Mutational Analysis of an Antibody Fv Directed at a Bacterial Carrier Domain

The target was a carrier domain-containing protein from Pseudomonadota, or one domain of it, with the sequence: MNETIRDLLAKFGALPVTMDQIADDADLYAAGLSSFASVQLMLGIEDAFDIEFPDNLLNRKSFASIVAIEKTVGMILDSRKVA

The starting antibody Fv had the sequence: VH: QVQLQESGAELVRPGASVKLSCKASGYTFTRYDMNWVKQRPGQGLEWIGNIDPSDGDTNYNQKFKDKATLTVDKSSNTAYIQLSSPTSEDSAVYYCTRGDYGETYWGQGTTLTVSA VL: DIQLTQSPALMSASPGEKVTMTCSASSSRPLNYWYQQKPRSSPKPWIYLTNRLASGVPARFSGSGSGTSYSLTISSMEAEDAATYYCQQRNNGIWTFGGGTKLELK

The two are predicted to dock like this:
């Protein structure tokens, strides 16, 4: 999961640093992630994991760090398993 | 269920400061910015600004930066807009609205009338 | 500073007709949203993130666009679709609304 999210972040995030300079808990908006780039990243995550973000997770804080993204994707995948 | 309950209609004299409220429920108040939107009768929508309830950080439309002050009370899940020195140009419906990347939720609107 | 131009300002359509209205911006990287508003009511979320329908919006509605040009389309006009439609763009939390397109039933 982590490596996939880092690859998507490198592809869509438009950040001024390489992925190895970003800790898992680093604030991505402080690192330069725009709202447009967050949505492009979200679309890439939906495609890569074959998921749809529910409305209650379509907020800025879900994309605030790699850890936040991993937690959010994990919650979505777990809800699909129960169903 | 997300709900934004705005305060009741207000009638004020010119110059008498007024504070409108928006009580949020059905979601974690601090996870979403609260926005305020003005609509004069028969006119379009104007964004006033927003506030991040977690830290009180604000952004204002330049047109409104000397007119509006946005605040929150986290203990009551309530957002406020204060209008300074109201004139007849401030007579409008004021909406609080919560939006981020997903669907946007709107309060019912508060009608403000500034008597001449 | 972003300027949004909605076109046309006023239009009418008969039941069954295809309707398209547009929203043009000076910024090339906005998040695009649409709202429906009927008289004496608050705006209703209609389309979010350019092409996603809000809850309860009929499938005859669609959104599209990229860069500086966005559109709302109704595949087959119905009487209940008569309303004013506002486009909105968001850029890092800054909101801008278009002037609206009033759609009337012919």
């Amino acid at each position: 999961m982590n490596e996939t999210i880092r690859d998507l972040l490198a592809k869509f995030g438009a950040l001024p640093v390489t992925m190895d300079q970003i800790a898992d808990d680093a604030d991505l908006y402080a690192a330069g992630l725009s709202s447009f780039a967050s949505v492009q990243l979200m679309l890439g995550i939906e495609d890569a994991f074959d998921i749809e973000f529910p409305d209650n997770l379509l907020n800025r804080k879900s994309f605030a760090s790699i850890v936040a993204i991993e937690k959010t994707v994990g919650m979505i995948l777990d809800s699909r398993k129960v169903a | 269920q997300v709900q934004l309950q705005e305060s009741g209609a207000e009638l004020v004299r010119p110059g008498a400061s007024v504070k409108l409220s928006c009580k949020a429920s059905g979601y974690t108040f601090t996870r979403y910015d609260m926005n305020w939107v003005k609509q004069r009768p028969g006119q379009g929508l104007e964004w006033i600004g927003n506030i991040d309830p977690s830290d009180g950080d604000t952004n204002y439309n330049q047109k409104f930066k000397d007119k509006a002050t946005l605040t929150v009370d986290k203990s009551s899940n309530t957002a406020y807009i204060q209008l300074s020195s109201p004139t007849s140009e401030d007579s409008a419906v004021y909406y609080c609205t919560r939006g981020d990347y997903g669907e946007t939720y709107w309060g019912q609107g508060t009608t403000l009338t500034v008597s001449a | 500073d972003i300027q949004l131009t909605q076109s046309p300002a006023l239009m009418s359509a008969s039941p069954g007709e295809k309707v398209t209205m547009t929203c043009s911006a000076s910024s090339s990287r906005p998040l695009n949203y649409w709202y429906q508003q009927k008289p004496r009511s608050s705006p209703k979320p209609w389309i979010y993130l350019t092409n996603r329908l809000a809850s309860g919006v009929p499938a005859r509605f669609s959104g599209s666009g990229s860069g500086t040009s966005y559109s709302l389309t109704i595949s087959s006009m119905e009487a209940e679709d008569a309303a004013t439609y506002y486009c909105q763009q968001r850029n890092n939390g800054i909101w801008t609304f278009g002037g609206g397109t009033k759609l009337e039933l012919k």

Residues were numbered sequentially along each chain, without an antibody numbering scheme. The target site comprised a largely helical stretch bearing S35, F36, S38, V39, M42 and E46, and a loop bearing D55, N56, L58 and N59 that led into helical R60, K61 and F63. The light chain faced the first region and the heavy chain mainly the second. All structures and changes in binding were computed, and none was measured. A script chose the mutations, and each candidate was compared with its parent sequence, the best design up to that point.

The heavy-chain R31N/Y101E candidate showed a large loss of predicted affinity. Heavy-chain R31 had contacted target N59 and K61, while heavy-chain Y101 had hydrogen-bonded to target Y29 and S38 and lain against V39, L58 and F63. The candidate could not be placed reliably on the target. A carboxylate probably suited those nonpolar neighbours poorly, although the two mutations were not separated.

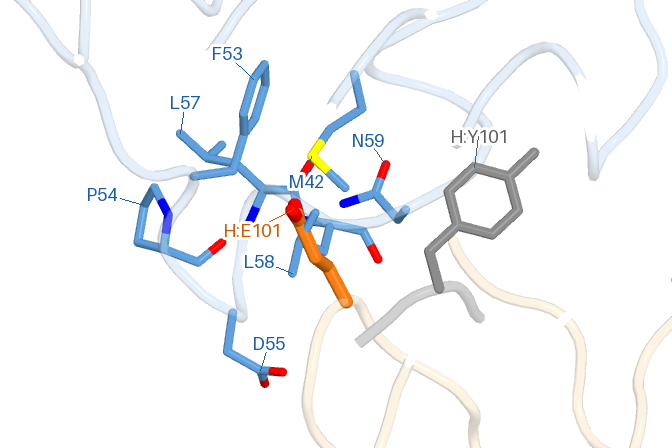
Heavy-chain Y101E on the parent pose, with the old side chain gray, the new one orange, and target residues including M42, D55 and L58 blue. Each close-up shows one of several predicted models, with close polar atoms joined by dashes; a bond that most other predictions lack is treated as absent in the text.

With light-chain L31W, predicted target engagement was greatly reduced relative to the parent sequence. This CDR-L1 leucine had rested against target S35, F36 and V39. No dependable complex emerged, but the much larger indole plausibly lacked room against the helix.

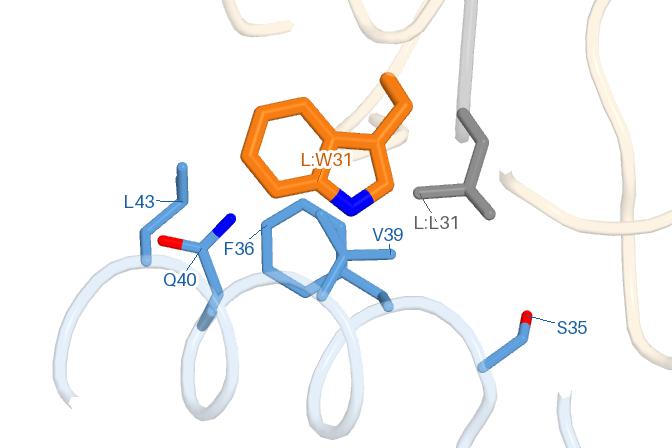
Light-chain L31W on the parent pose, beside target S35, F36 and V39.

Light-chain R29F/Y48L was predicted to weaken binding severely. Light-chain R29 had lain against target F36, and framework Y48 had only grazed target L58. An aromatic pair with F36 was chemically conceivable, but the binding mode was too uncertain to show one or to assign the loss.

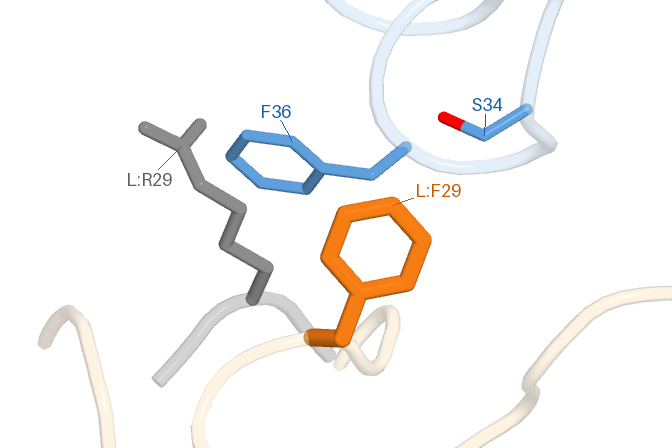
Light-chain R29F beside target S34 and F36.

Heavy-chain D100S/E103F rendered the Fv a far less potent binder in the prediction. In CDR-H3, D100 had hydrogen-bonded to the backbone of target R60, and E103 had bonded through its own backbone to target D55, despite their like charges. The new contacts were unresolved, and any relief of repulsion was apparently outweighed.

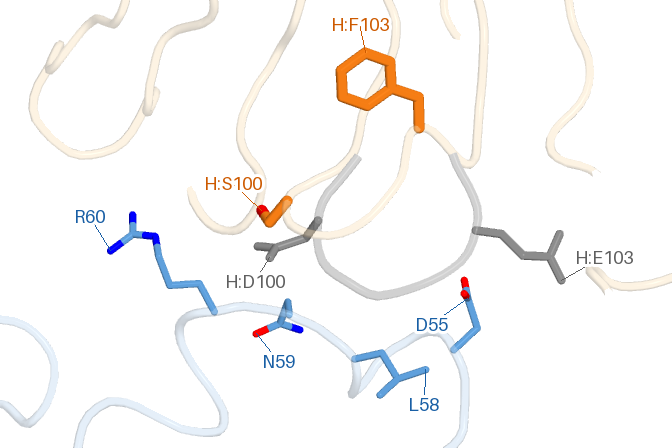
Heavy-chain D100S/E103F on the parent pose, with target D55, L58, N59 and R60.

For heavy-chain G102H with light-chain N91Y, the computed consequence for complex formation was a large loss. The glycine had shared a backbone hydrogen bond with target L58, whereas the asparagine had scarcely reached target S35. So close a backbone approach may have left no space for histidine, though no reliable structure confirmed this.

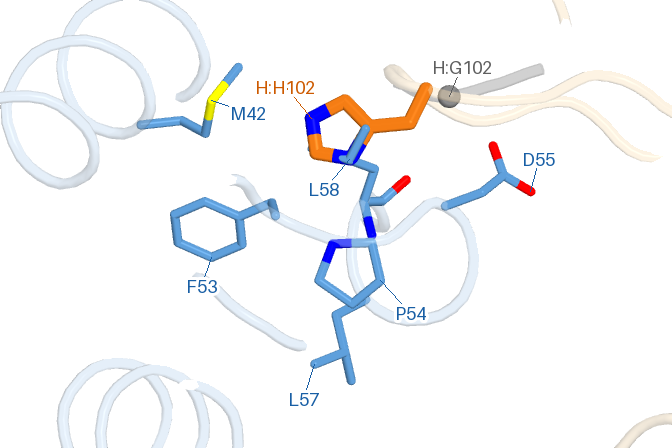
Heavy-chain G102H on the parent pose, near target M42, D55 and L58.

The heavy-chain T30S/Y32V candidate roughly matched the predicted affinity of the parent sequence, which was retained. Heavy-chain position 30 remained marginal to target K61, and valine gave up the tyrosine's hydrogen bonds to target N56 and N59. Elsewhere, heavy-chain S54 gained a bond to target K61, while target D55 lost both its bond to heavy-chain Y105 and its unfavorable proximity to heavy-chain E103. These changes may have offset one another.

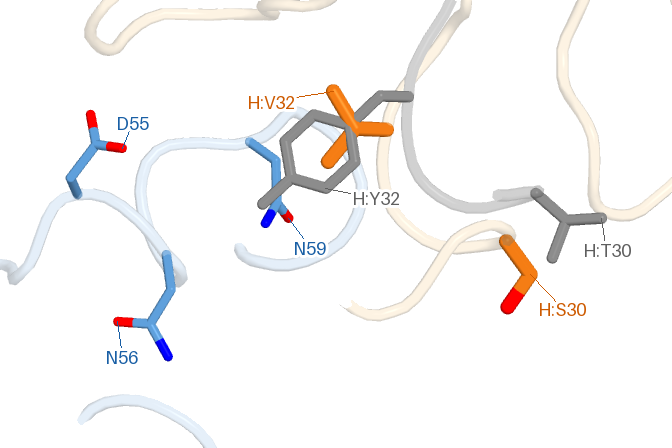
Heavy-chain T30S/Y32V with target D55, N56 and N59.

With heavy-chain G102N and light-chain L31I, modelled engagement fell far below that of the parent sequence. The mutations added a side chain beside target L58 and moved a branch point beside target F36 and V39. Either could have disturbed a close fit, but the candidate's position on the target was uncertain.

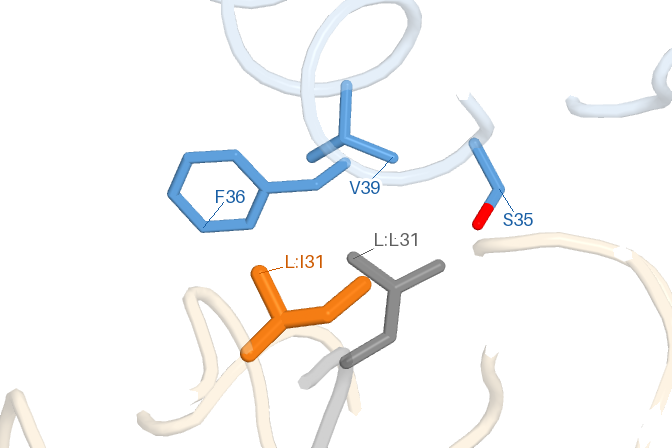
Light-chain L31I on the parent pose, against target S35, F36 and V39.

Heavy-chain Y101P with light-chain L49S greatly weakened predicted binding. No trustworthy arrangement was found. Proline lacks both the phenol that had reached target Y29 and S38 and a backbone amide hydrogen, so it may also have disrupted the pairing with target L58. Serine, meanwhile, replaced a nonpolar CDR-L2 partner of target V39.

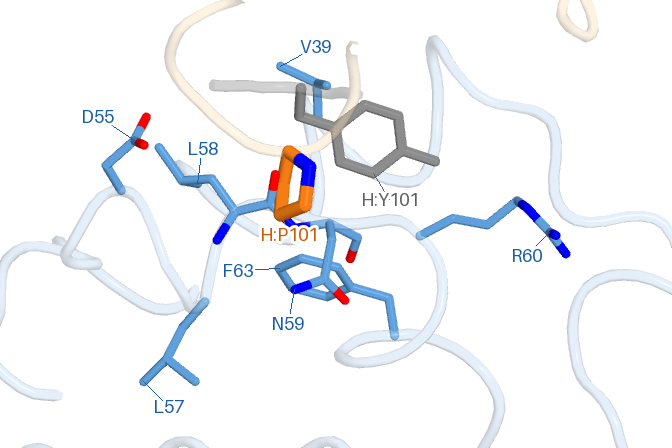
Heavy-chain Y101P on the parent pose, among target V39, L58, N59 and F63.

Heavy-chain E103R with light-chain N92Y made the Fv less potent at binding, as predicted. Arginine offered a charge complementary to target D55, but tyrosine displaced a CDR-L3 asparagine that had hydrogen-bonded to both the side chain and backbone of target S35. Disturbing that network may have dominated, although the new contacts could not be established.

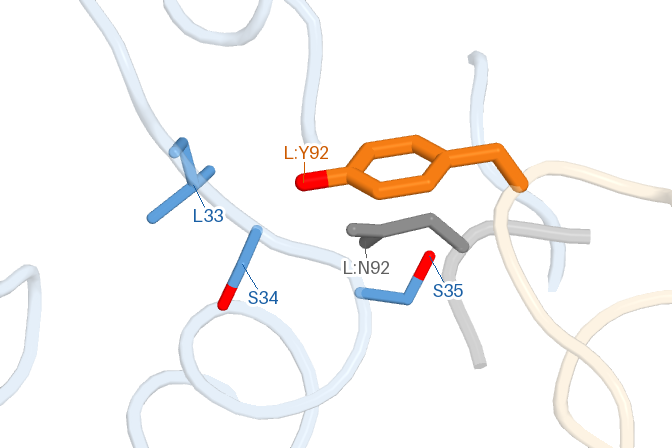
Light-chain N92Y near target L33, S34 and S35.

Light-chain P30S/L31I brought a loss in predicted complex formation. Serine, like proline, only brushed target F36. Isoleucine kept the contacts with target F36 and V39 but lost that with S35, suggesting that leucine's shape fitted better, though a contribution from serine was not excluded.

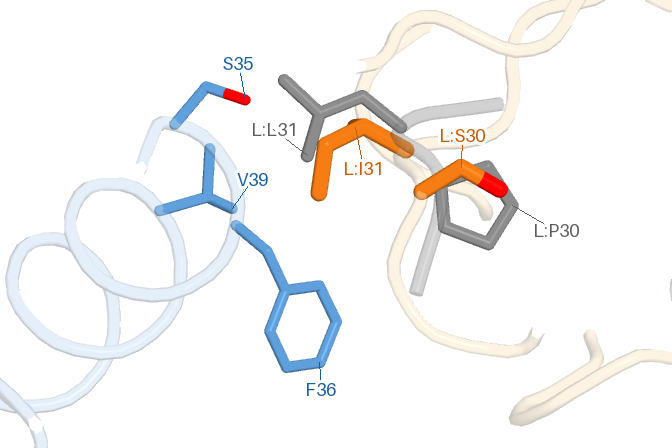
Light-chain P30S/L31I with target S35, F36 and V39.

The light-chain Y48L/N92T candidate suffered a large drop in predicted affinity. The tyrosine had been peripheral to target L58, and the asparagine closely bonded to target S35. Without a credible complex, a lost polar network could not be distinguished from weakened framework support.

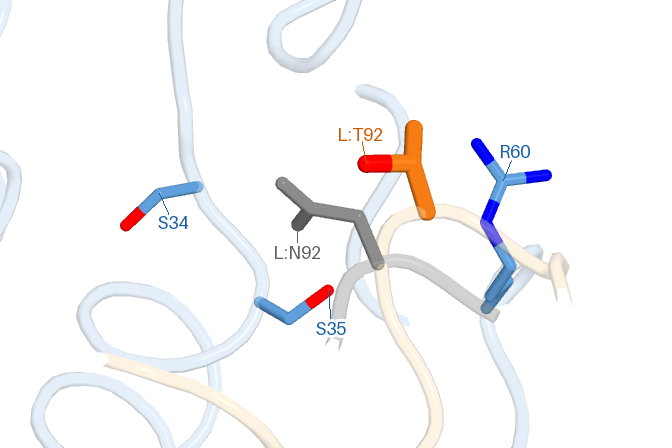
Light-chain N92T near target S34, S35 and R60.

With light-chain P30L, predicted engagement improved, and this candidate became the parent sequence. Both residues made only glancing contact with target F36, so the contacts did not explain the gain. Removing proline's backbone constraint may have let CDR-L1 settle differently.

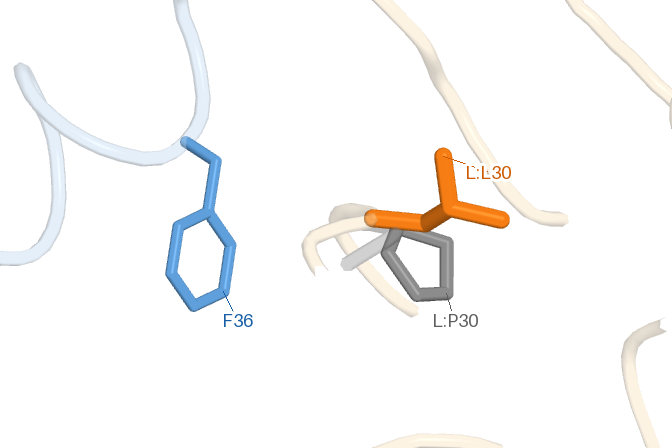
Light-chain P30L beside target F36.

Heavy-chain D52N weakened computed binding. The CDR-H2 aspartate had formed a salt bridge with target R60, whereas asparagine held no consistent target contact. Because the two are almost the same size, this single mutation pointed to the negative charge as the useful feature.

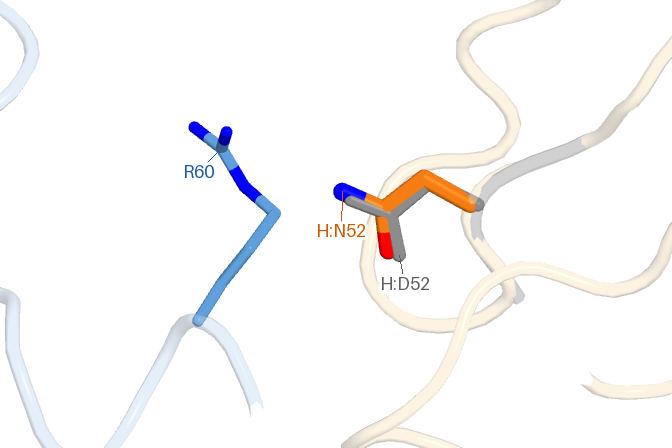
Heavy-chain D52N beside target R60.

Heavy-chain G102W with light-chain R52K was predicted to leave the Fv far less potent at binding. Glycine had paired with the backbone of target L58, and arginine had formed a salt bridge with target E46. The new geometry was uncertain. Since lysine conserved the charge, the bulk of tryptophan seemed the likelier cause, consistent with the other replacements of this glycine.

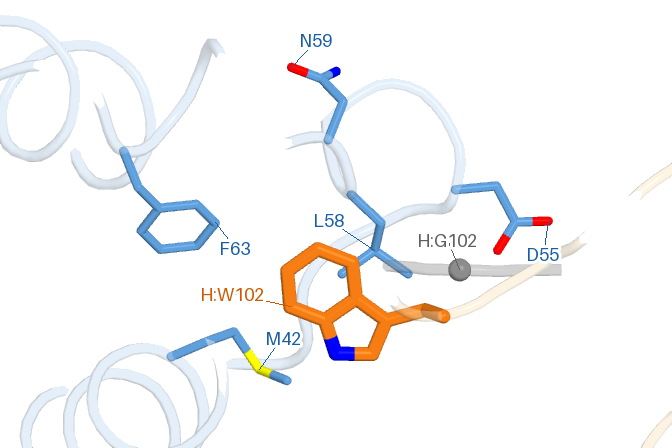
Heavy-chain G102W among target M42, D55, L58 and F63.

For heavy-chain R98L/Y101M, the expected consequence for complex formation was a large loss. Leucine gave up the arginine's faint contact with target D55. Methionine preserved the backbone bond to target L58 and much of the packing, but lost the hydrogen bonds to target Y29 and S38 and the contacts with S35 and R60. Nonpolar bulk alone thus appeared insufficient, although R98L could also have altered CDR-H3.

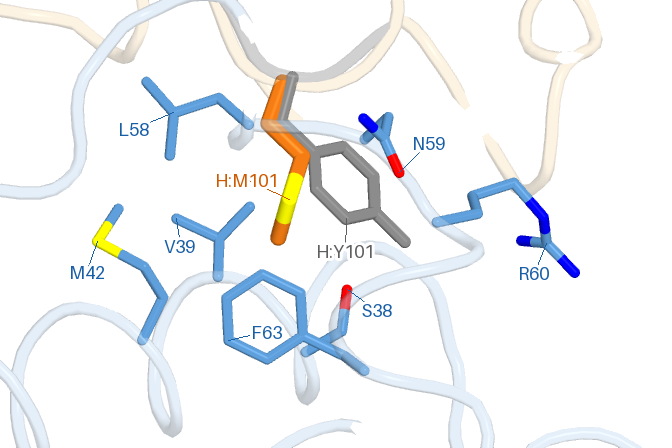
Heavy-chain Y101M among target S38, V39, L58 and F63.

The candidate carrying heavy-chain R31D and light-chain R29K gained predicted affinity and became the parent sequence. Heavy-chain R31 had hydrogen-bonded to target N59 but placed a positive residue against target K61, with which aspartate now formed a salt bridge. Light-chain K29 preserved the contact with target F36. The charge reversal was the more evident explanation, but it was not tested alone.

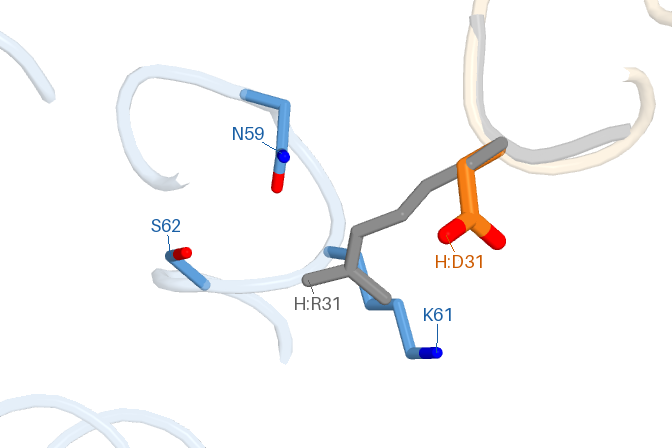
Heavy-chain R31D with target N59, K61 and S62.

With heavy-chain Y101N/Y105H, modelled engagement was sharply reduced relative to the parent sequence. Histidine maintained the hydrogen bond to target D55. Asparagine kept the backbone bond to target L58 but lost the bond to S38, and its packing shrank to target V39 alone. The missing ring at heavy-chain position 101 was therefore the probable cause.

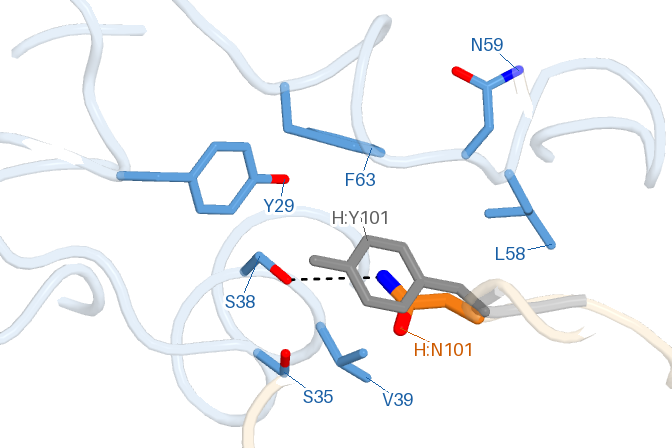
Heavy-chain Y101N among target Y29, S38, V39 and L58.

Heavy-chain Y32W/E103V rendered the Fv a more potent predicted binder, and both mutations were kept. Tryptophan exchanged the tyrosine's hydrogen bonds for broader packing across target N56, L58 and N59. Valine retained the backbone bond to target D55 without presenting a like charge. The backbones of heavy-chain T30 and D31 gained bonds to target K61 and N59, respectively, while heavy-chain G102 lost its bond to target L58 and light-chain N92 its contact with target S34. Better packing and reduced repulsion may both have contributed.

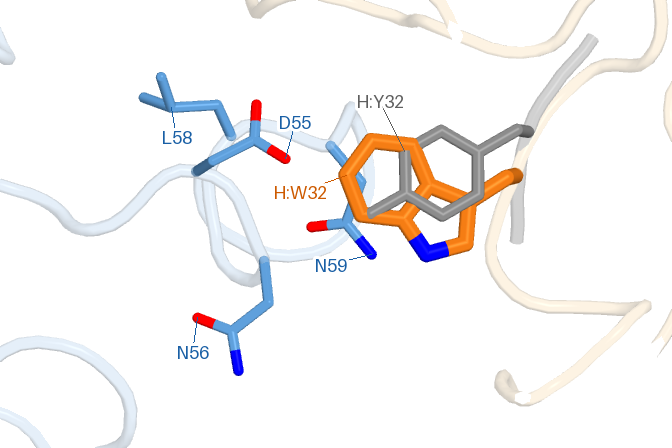
Heavy-chain Y32W with target D55, N56, L58 and N59.

The best design combined heavy-chain R31D/Y32W/E103V with light-chain R29K/P30L. It was predicted to bind far better than the starting Fv, through a confidently modelled interface.

Its sequence was: VH: QVQLQESGAELVRPGASVKLSCKASGYTFTDWDMNWVKQRPGQGLEWIGNIDPSDGDTNYNQKFKDKATLTVDKSSNTAYIQLSSPTSEDSAVYYCTRGDYGVTYWGQGTTLTVSA VL: DIQLTQSPALMSASPGEKVTMTCSASSSKLLNYWYQQKPRSSPKPWIYLTNRLASGVPARFSGSGSGTSYSLTISSMEAEDAATYYCQQRNNGIWTFGGGTKLELK

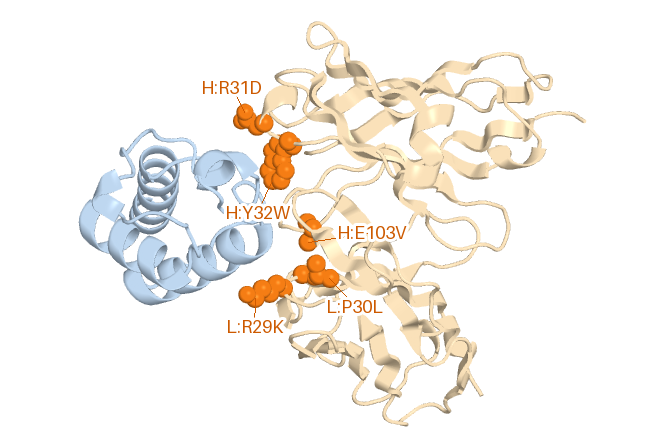
The final complex, with the target pale blue, the binder pale orange and side chains differing from the start as orange spheres.

Overall, the predictions favored an interface centered on tyrosine at heavy-chain position 101, its ring among target V39, L58 and F63 and its hydroxyl available to Y29 and S38. Around it, heavy-chain D100 and Y105 bonded to target R60 and D55. Along the target helix, the favored design retained light-chain L31 and L49 for nonpolar packing, light-chain N92 for hydrogen bonds to S35, and light-chain R52 opposite E46. Leucine was preferred to proline at light-chain position 30, for reasons that remained unclear.

The predictions also favored acidic residues at heavy-chain positions 31 and 52, toward target K61 and R60, although the latter salt bridge was not among the final contacts. A broad aromatic at heavy-chain position 32 was favored together with a small neutral residue at 103, beside target D55. They argued against tryptophan at light-chain position 31 and against neutralizing heavy-chain D52. Replacing heavy-chain Y101, heavy-chain G102 or light-chain N92 was consistently disfavored as well, though that evidence came entirely from paired mutations.